# A minibinder on the helices and loop of ribonuclease VapC

An asparagine at the end of a helix marked this site on the bacterial ribonuclease VapC, offering both an amide for hydrogen bonds and a surface for aromatic rings to rest against. All structures and effects described here came from computational prediction, not measurement.

Target sequence: MFLLDTDTSSYVMKRLDKALVARVTDFAPGELKVSAVTAFELEFGARRSQRYEHLIRVIDAFLDNVEVLPFTLQAAREAGVIRADLAAVGNMIAAYDLLIAGHARALGATLVTNNIGEFSRVDHLSVDNWATTP

Starting binder: NKELEKIKKQLAKYGIKDKKAGEKLAKKYMNQEGKVFIAWNIIHALKTEDKIAEVEKEKEDPKDKEKEIKKLLKKLEDIANRFKRNLPKLKGV

Backbone model:
Amino acid sequence: MFLLDTDTSSYVMKRLDKALVARVTDFAPGELKVSAVTAFELEFGARRSQRYEHLIRVIDAFLDNVEVLPFTLQAAREAGVIRADLAAVGNMIAAYDLLIAGHARALGATLVTNNIGEFSRVDHLSVDNWATTP
Amino acid sequence: NKELEKIKKQLAKYGIKDKKAGEKLAKKYMNQEGKVFIAWNIIHALKTEDKIAEVEKEKEDPKDKEKEIKKLLKKLEDIANRFKRNLPKLKGV
């Protein structure tokens, strides 16, 4: 099971990396997952833009081709554990990244991200970067 | 199969009349911002059609063959419905 983070999802929609796009399109539509937290972040980004009507059409097409997973109690508990662990060692990551990491861990999913440095701080989280070409 | 031919007619409206036309169209859309989802669905429409043909050749049990083809036809129908929903919305992208 693969969960795409928000930045990876944006890269797919913007076609910012050929290797990423090729690898994503090898999966059947609906097979890749995103958190409802990612859907929240994409909506916010579109609402801040001067191009809302354009961006929301692209976002809706993207969300129609992945499975948007609800942010469950188990995901929330995992995110809380991660936050406490990182706070204890003074090595915090961004708040919404915490939620997505907790969601991936609760699912036993591999998190697909371009931000390996941030997410590698999270124990017991499988992380992969599909953007293999600079 | 009547259901397969109905879905193929629907896909042909979007330029996917055969494998060669589909591959050309997917290559075109793969390189356009916001239109990768069109290419993504074309790729899997072609793969699904290939699998239907393979199942028709390889599976000998009529009940298992019918069950697998029905599953593949549902997948192909979902692809056609995504074209209907998304293609008009993405024209202006």

That asparagine, N65, lay between the target's H54–D64 helical stretch and its F27–P29 loop. The binder approached mainly through helix 3, bearing F37, W40, N41 and H44, and helix 4, bearing R82, R85, N86 and L90. Each variant was built on and compared with the template, meaning the best design up to that point.

## Helix 3 and its neighboring loop

Q32D+W40T was predicted to diminish binding. Binder W40 had lain against target V24, T25, A28, P29 and N65 while hydrogen bonding to the backbone of F27, whereas threonine reached only T25. Loop position 32 grazed target R15 with either side chain, so the missing indole was the likelier cause, although the replacements were not separated.

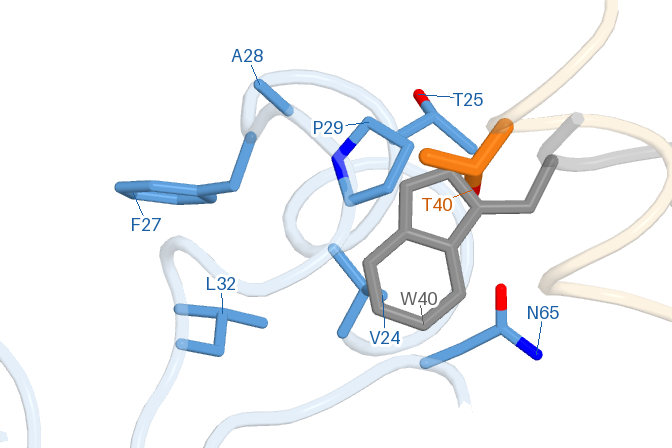
W40T is shown with target V24, T25, F27, A28, P29 and N65, with the old side chain gray, the new one orange and target residues blue. The close-ups each come from a single predicted structure, whose polar contacts are dashed; the text counts only contacts that most of the models share.

With V36M, computed binding went up. The binder's valine in helix 3 had only skimmed target V12, V21 and T25, but methionine settled against V12 and R15. Its longer, flexible side chain probably bridged a gap, outweighing the loss of contact between binder M30 and target T25. This variant became the template.

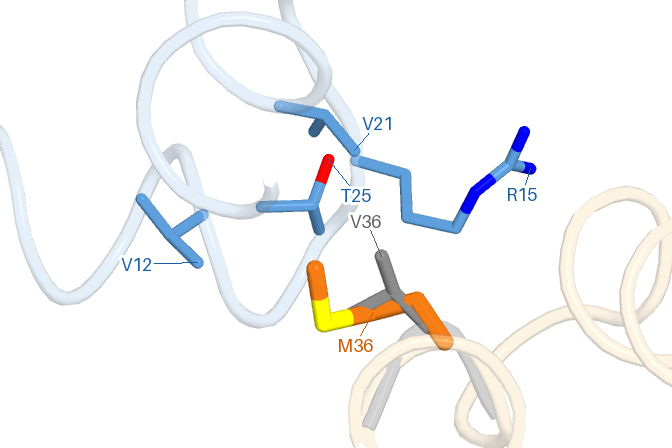
V36M is shown with target V12, R15, V21 and T25.

## Along helix 4

The predicted effect of P62V was negative. Neither side chain at this helix 4 position made lasting contact with the target, though binder L90 lost its contact with target V58. Proline may have helped set the local backbone shape, but the contacts offered no direct explanation.

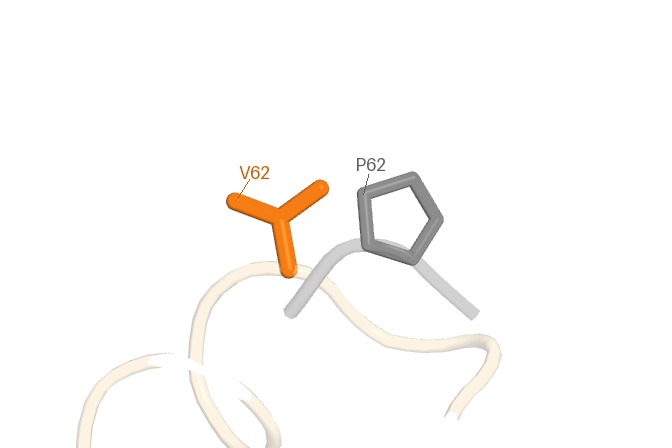
P62V is shown, with no target residue near enough to draw.

L90D reduced predicted binding. Near the end of helix 4, the leucine had covered target V58 and A61, while aspartate found no steady partner. Binder M36 also shifted from target V12 to V21, and binder V93 left target R57. A carboxylate was presumably a poor match for the small nonpolar patch that leucine had occupied.

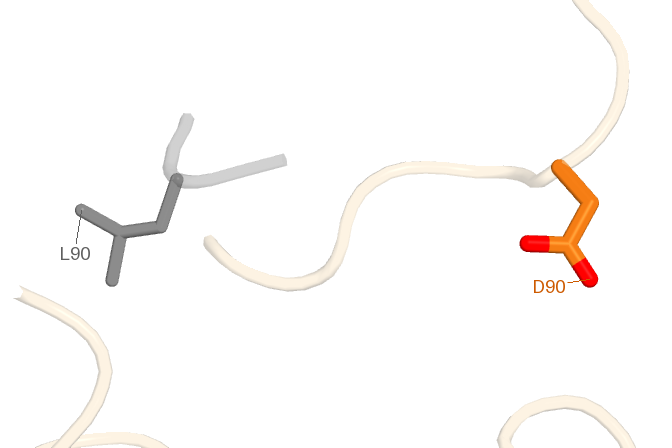
L90D is shown with the old binder laid onto the new pose and no target residue close enough to draw.

Computed binding went down with K47R+L90A. The arginine in helix 3 formed a salt bridge with target D26, which lysine had only brushed, but alanine fell short of target V58 and A61. Together with the aspartate result, this suggested that position 90 needed nonpolar bulk, and that the new salt bridge could not make up for its absence.

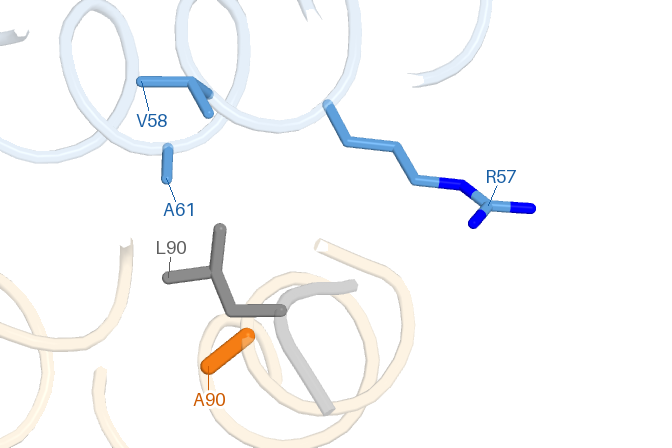
L90A is shown with target R57, V58 and A61.

K74A+K89L was predicted to boost binding. Both positions lay in helix 4, but position 74 engaged the target neither before nor after. Binder K89 had hovered near target R57, D60 and D64, whereas leucine nestled against R57, D60 and A61, and binder N86 gained a hydrogen bond to target N65. Leucine plausibly extended the nonpolar surface beside binder L90, since even charged target residues offer methylene groups for packing. Neither replacement was tested alone, and both were carried into the new template alongside V36M.

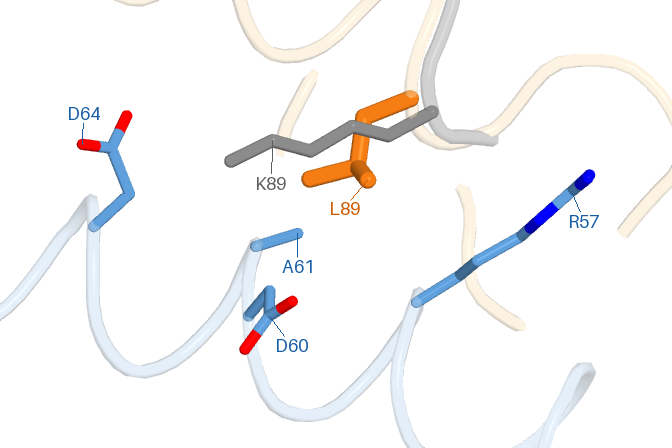
K89L is shown with target R57, D60, A61 and D64.

## Helix 1 and the faces of helix 3

Predicted binding was essentially unchanged by L4A+I38L. These positions, in helices 1 and 3, had no persistent target contacts in either form. Target R57 lost its packing with binder L89 and a hydrogen bond from the backbone of binder K91, apparently at little cost. The template was kept.

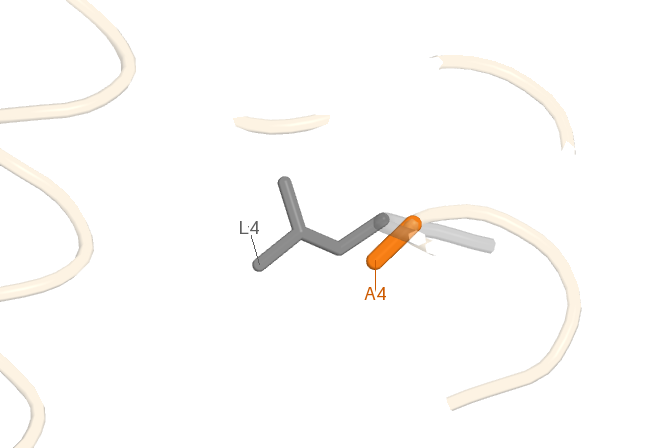
L4A is shown, with no target residue within drawing range.

K9A+K51R was predicted to be tolerated, with no real gain, and was not adopted. Removing a charge in helix 1 and exchanging one basic residue for another in helix 3 left the interface as it was, since neither position engaged the target.

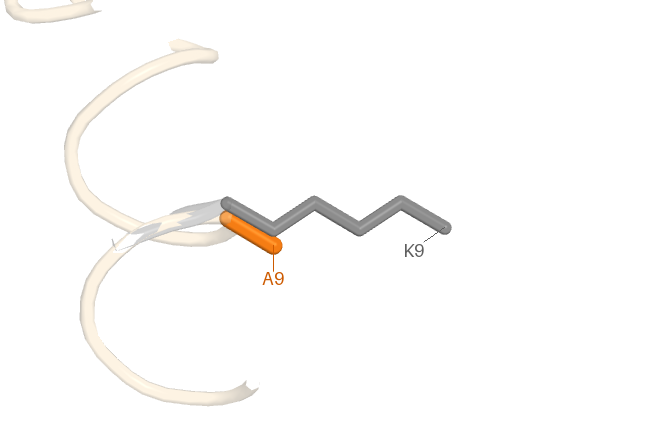
K9A is shown, with no target residue close enough to appear.

W40S was predicted to be damaging. Like threonine, serine retained only target T25, giving up the wider packing and the hydrogen bond to the F27 backbone. Binder F37 again lost target M13 and A61, and new contacts by binder M30, G34 and M36 did not compensate. This single replacement isolated position 40 and suggested that the indole both filled the space beside the target loop and helped seat F37.

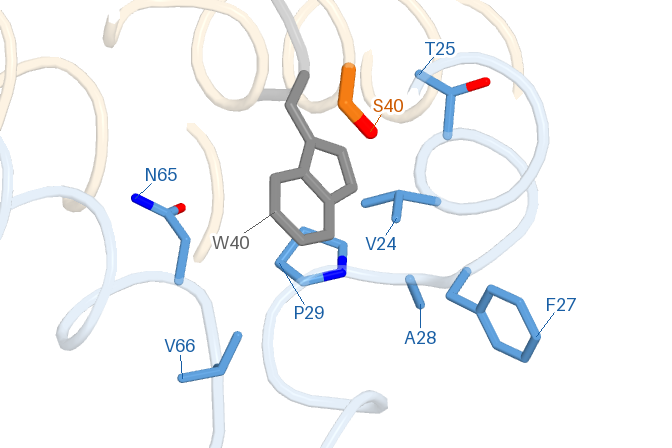
W40S is shown with target V24, T25, F27, A28, P29, N65 and V66.

## Around target P29 and N65

For N31E+I79L, computed binding went down. Position 31 in binder helix 2 remained in glancing contact with target R15, while the new leucine in helix 4 reached target P29, which isoleucine had not. The contacts did not explain the decline, and an added contact evidently did not guarantee a better design.

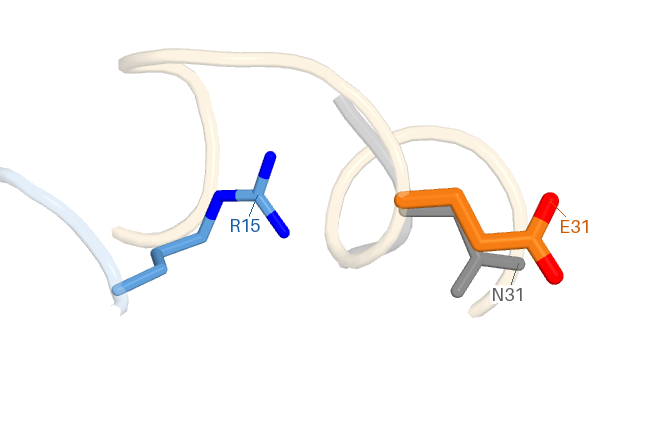
N31E is shown with target R15.

R82Y sharply reduced predicted binding. From helix 4, arginine had rested on target P29 and donated a hydrogen bond to the backbone of target D64. Tyrosine did neither and lay against target N65, which lost its hydrogen bond with binder N86. Packing of binder H44 on target F27 and of binder L89 on target R57 also disappeared. Backbone carbonyls near a helix's C-terminal end suit a positively charged donor, a role that the rigid, neutral ring probably could not fill.

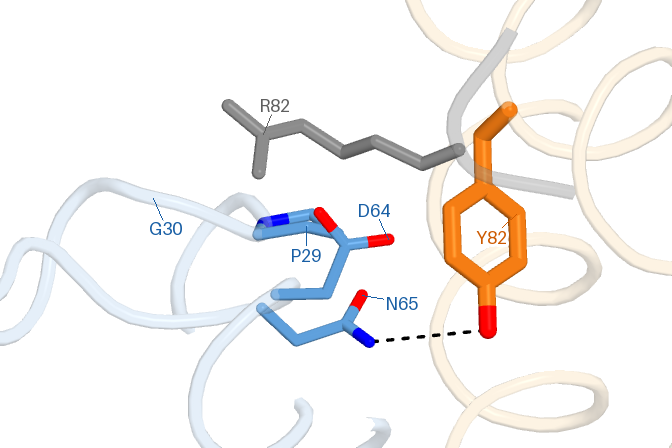
R82Y is shown with target P29, G30, D64 and N65.

The predicted effect of W40M+L89D was strongly negative. Methionine kept target V24 and T25 but lost the loop and N65, and its side chain had no donor for the F27 backbone. Aspartate abandoned leucine's contacts with target R57, D60 and A61, and may have been repelled by the acidic D60 and D64. Both binding helices were affected, so the decline could not be assigned to either replacement alone.

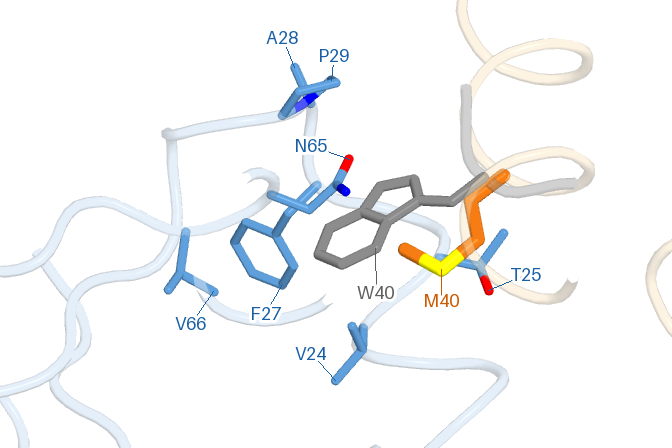
W40M is shown with target V24, T25, F27, A28, P29, N65 and V66.

## The scaffold and the edge near target R15

K65P left computed binding about level, and the template stayed in place. Neither residue at this position in binder helix 4 held on to the target. Proline often disrupts helices, but may have been accommodated here because it lay early in the helix, far from the residues that met VapC.

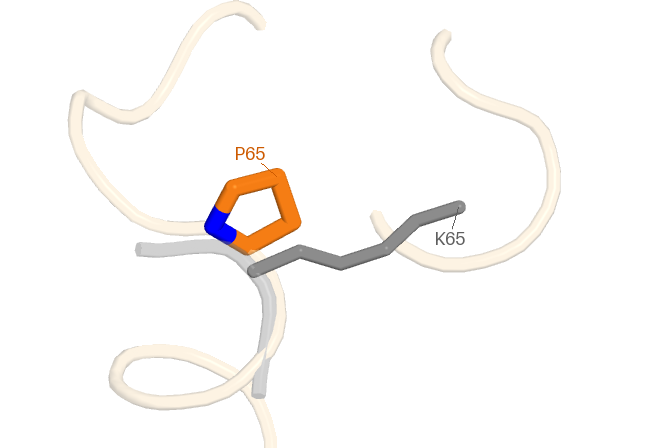
K65P is shown, with no target residue near enough to include.

E3R+N31E was predicted to be neutral and was not carried forward. Position 3 in helix 1 stayed clear of the target, and glutamate at position 31 again only grazed target R15. This hinted that I79L had caused the earlier decline with N31E+I79L, although N31E was never examined alone.

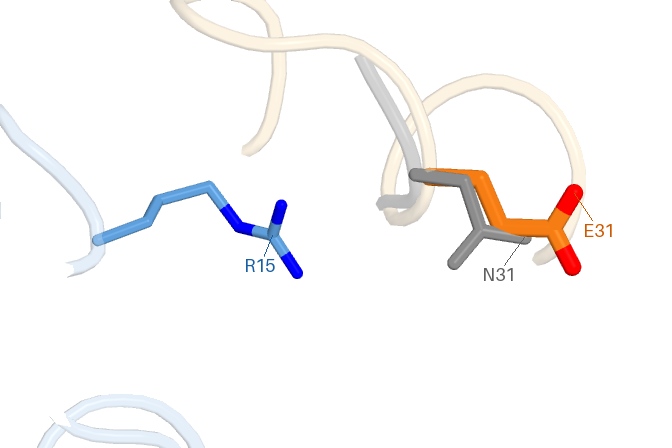
N31E is shown beside target R15.

## The binder's C-terminal stretch

Computed binding went down steeply with N86Y. The asparagine in helix 4 had hydrogen bonded to both target D64 and N65. Tyrosine kept a bond to N65 but merely leaned on D64, while binder L89 lost target R57 and D60 and binder W40 lost target A28. The ring was probably too large for a close polar junction that suited a compact amide.

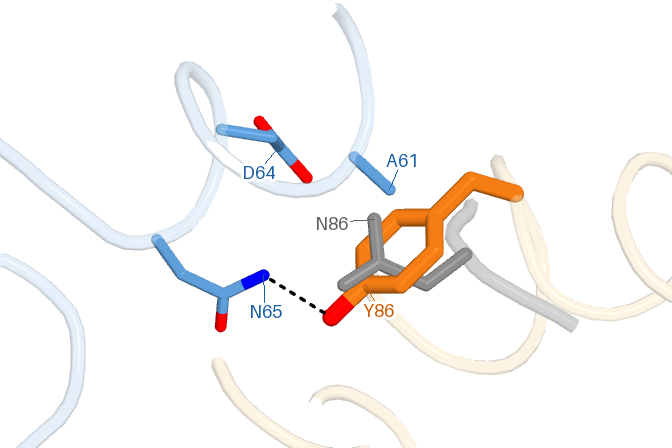
N86Y is shown with target A61, D64 and N65.

V93K was predicted to diminish binding. The binder's terminal valine had sat against target H54 and R57, whereas lysine offered only a backbone hydrogen bond with H54. Binder N86, L89 and L90 also lost contacts with target N65, D60 and V58, respectively. A small nonpolar residue may have held this end down better than a positive charge beside target R57.

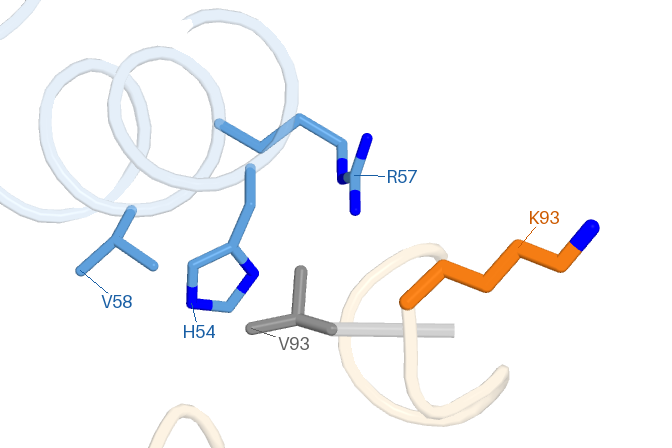
V93K is shown with target H54, R57 and V58.

With L87Y, predicted binding stayed much the same, and the template was retained. Unlike its neighbor N86, this helix 4 position had no steady target partner before or after, which probably left room for the ring. The backbone hydrogen bond from binder K91 to target R57 was lost, again without evident cost.

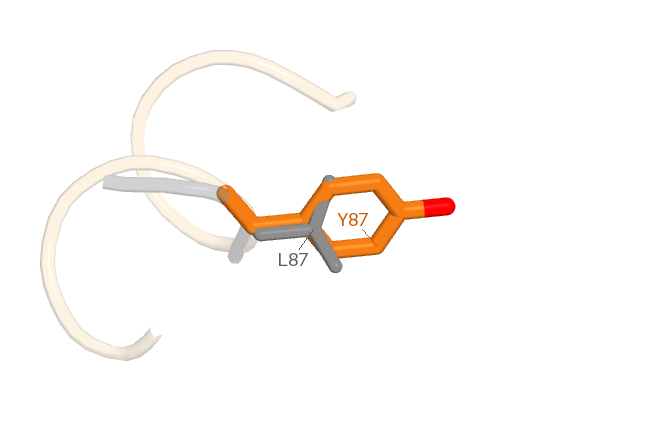
L87Y is shown, with no target residue close enough to draw.

## The interface as a whole

The best design overall carried V36M+K74A+K89L. Its predicted binding was greatly improved over the start, and its interface was modelled with confidence.

Final binder: NKELEKIKKQLAKYGIKDKKAGEKLAKKYMNQEGKMFIAWNIIHALKTEDKIAEVEKEKEDPKDKEKEIKKLLAKLEDIANRFKRNLPLLKGV

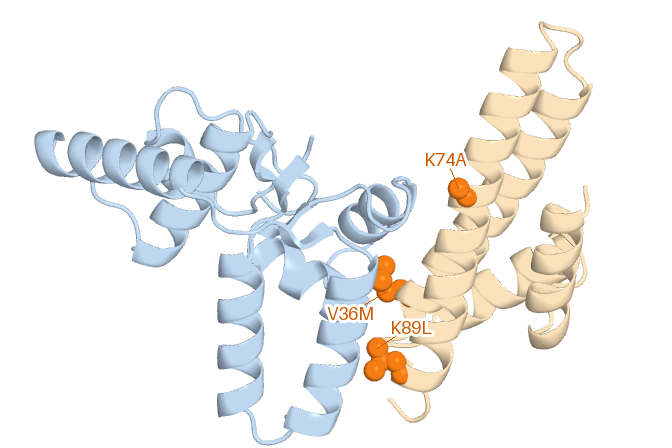
The whole final complex is shown with the target pale blue, the binder pale orange and side chains that differ from the start as orange spheres.

On helix 3, the predictions favored tryptophan at binder position 40, spanning target V24, T25, the F27–P29 loop and N65, and a long nonpolar side chain at 36 to reach target V12 and R15. Binder F37, N41 and H44 also made contacts, as did R85 in helix 4, but none was varied. Around target D64 and N65, the preference was for hydrogen bonding by arginine at 82 and asparagine at 86. Along target H54–A61, it was for aliphatic side chains, with leucines at 89 and 90 and valine at 93.

The predictions disfavored smaller residues at 40, tyrosine at 82 or 86, alanine at 90, and charge at 90, 93 and probably 89. Positions away from the target were mostly permissive, though the proline at 62 was better kept.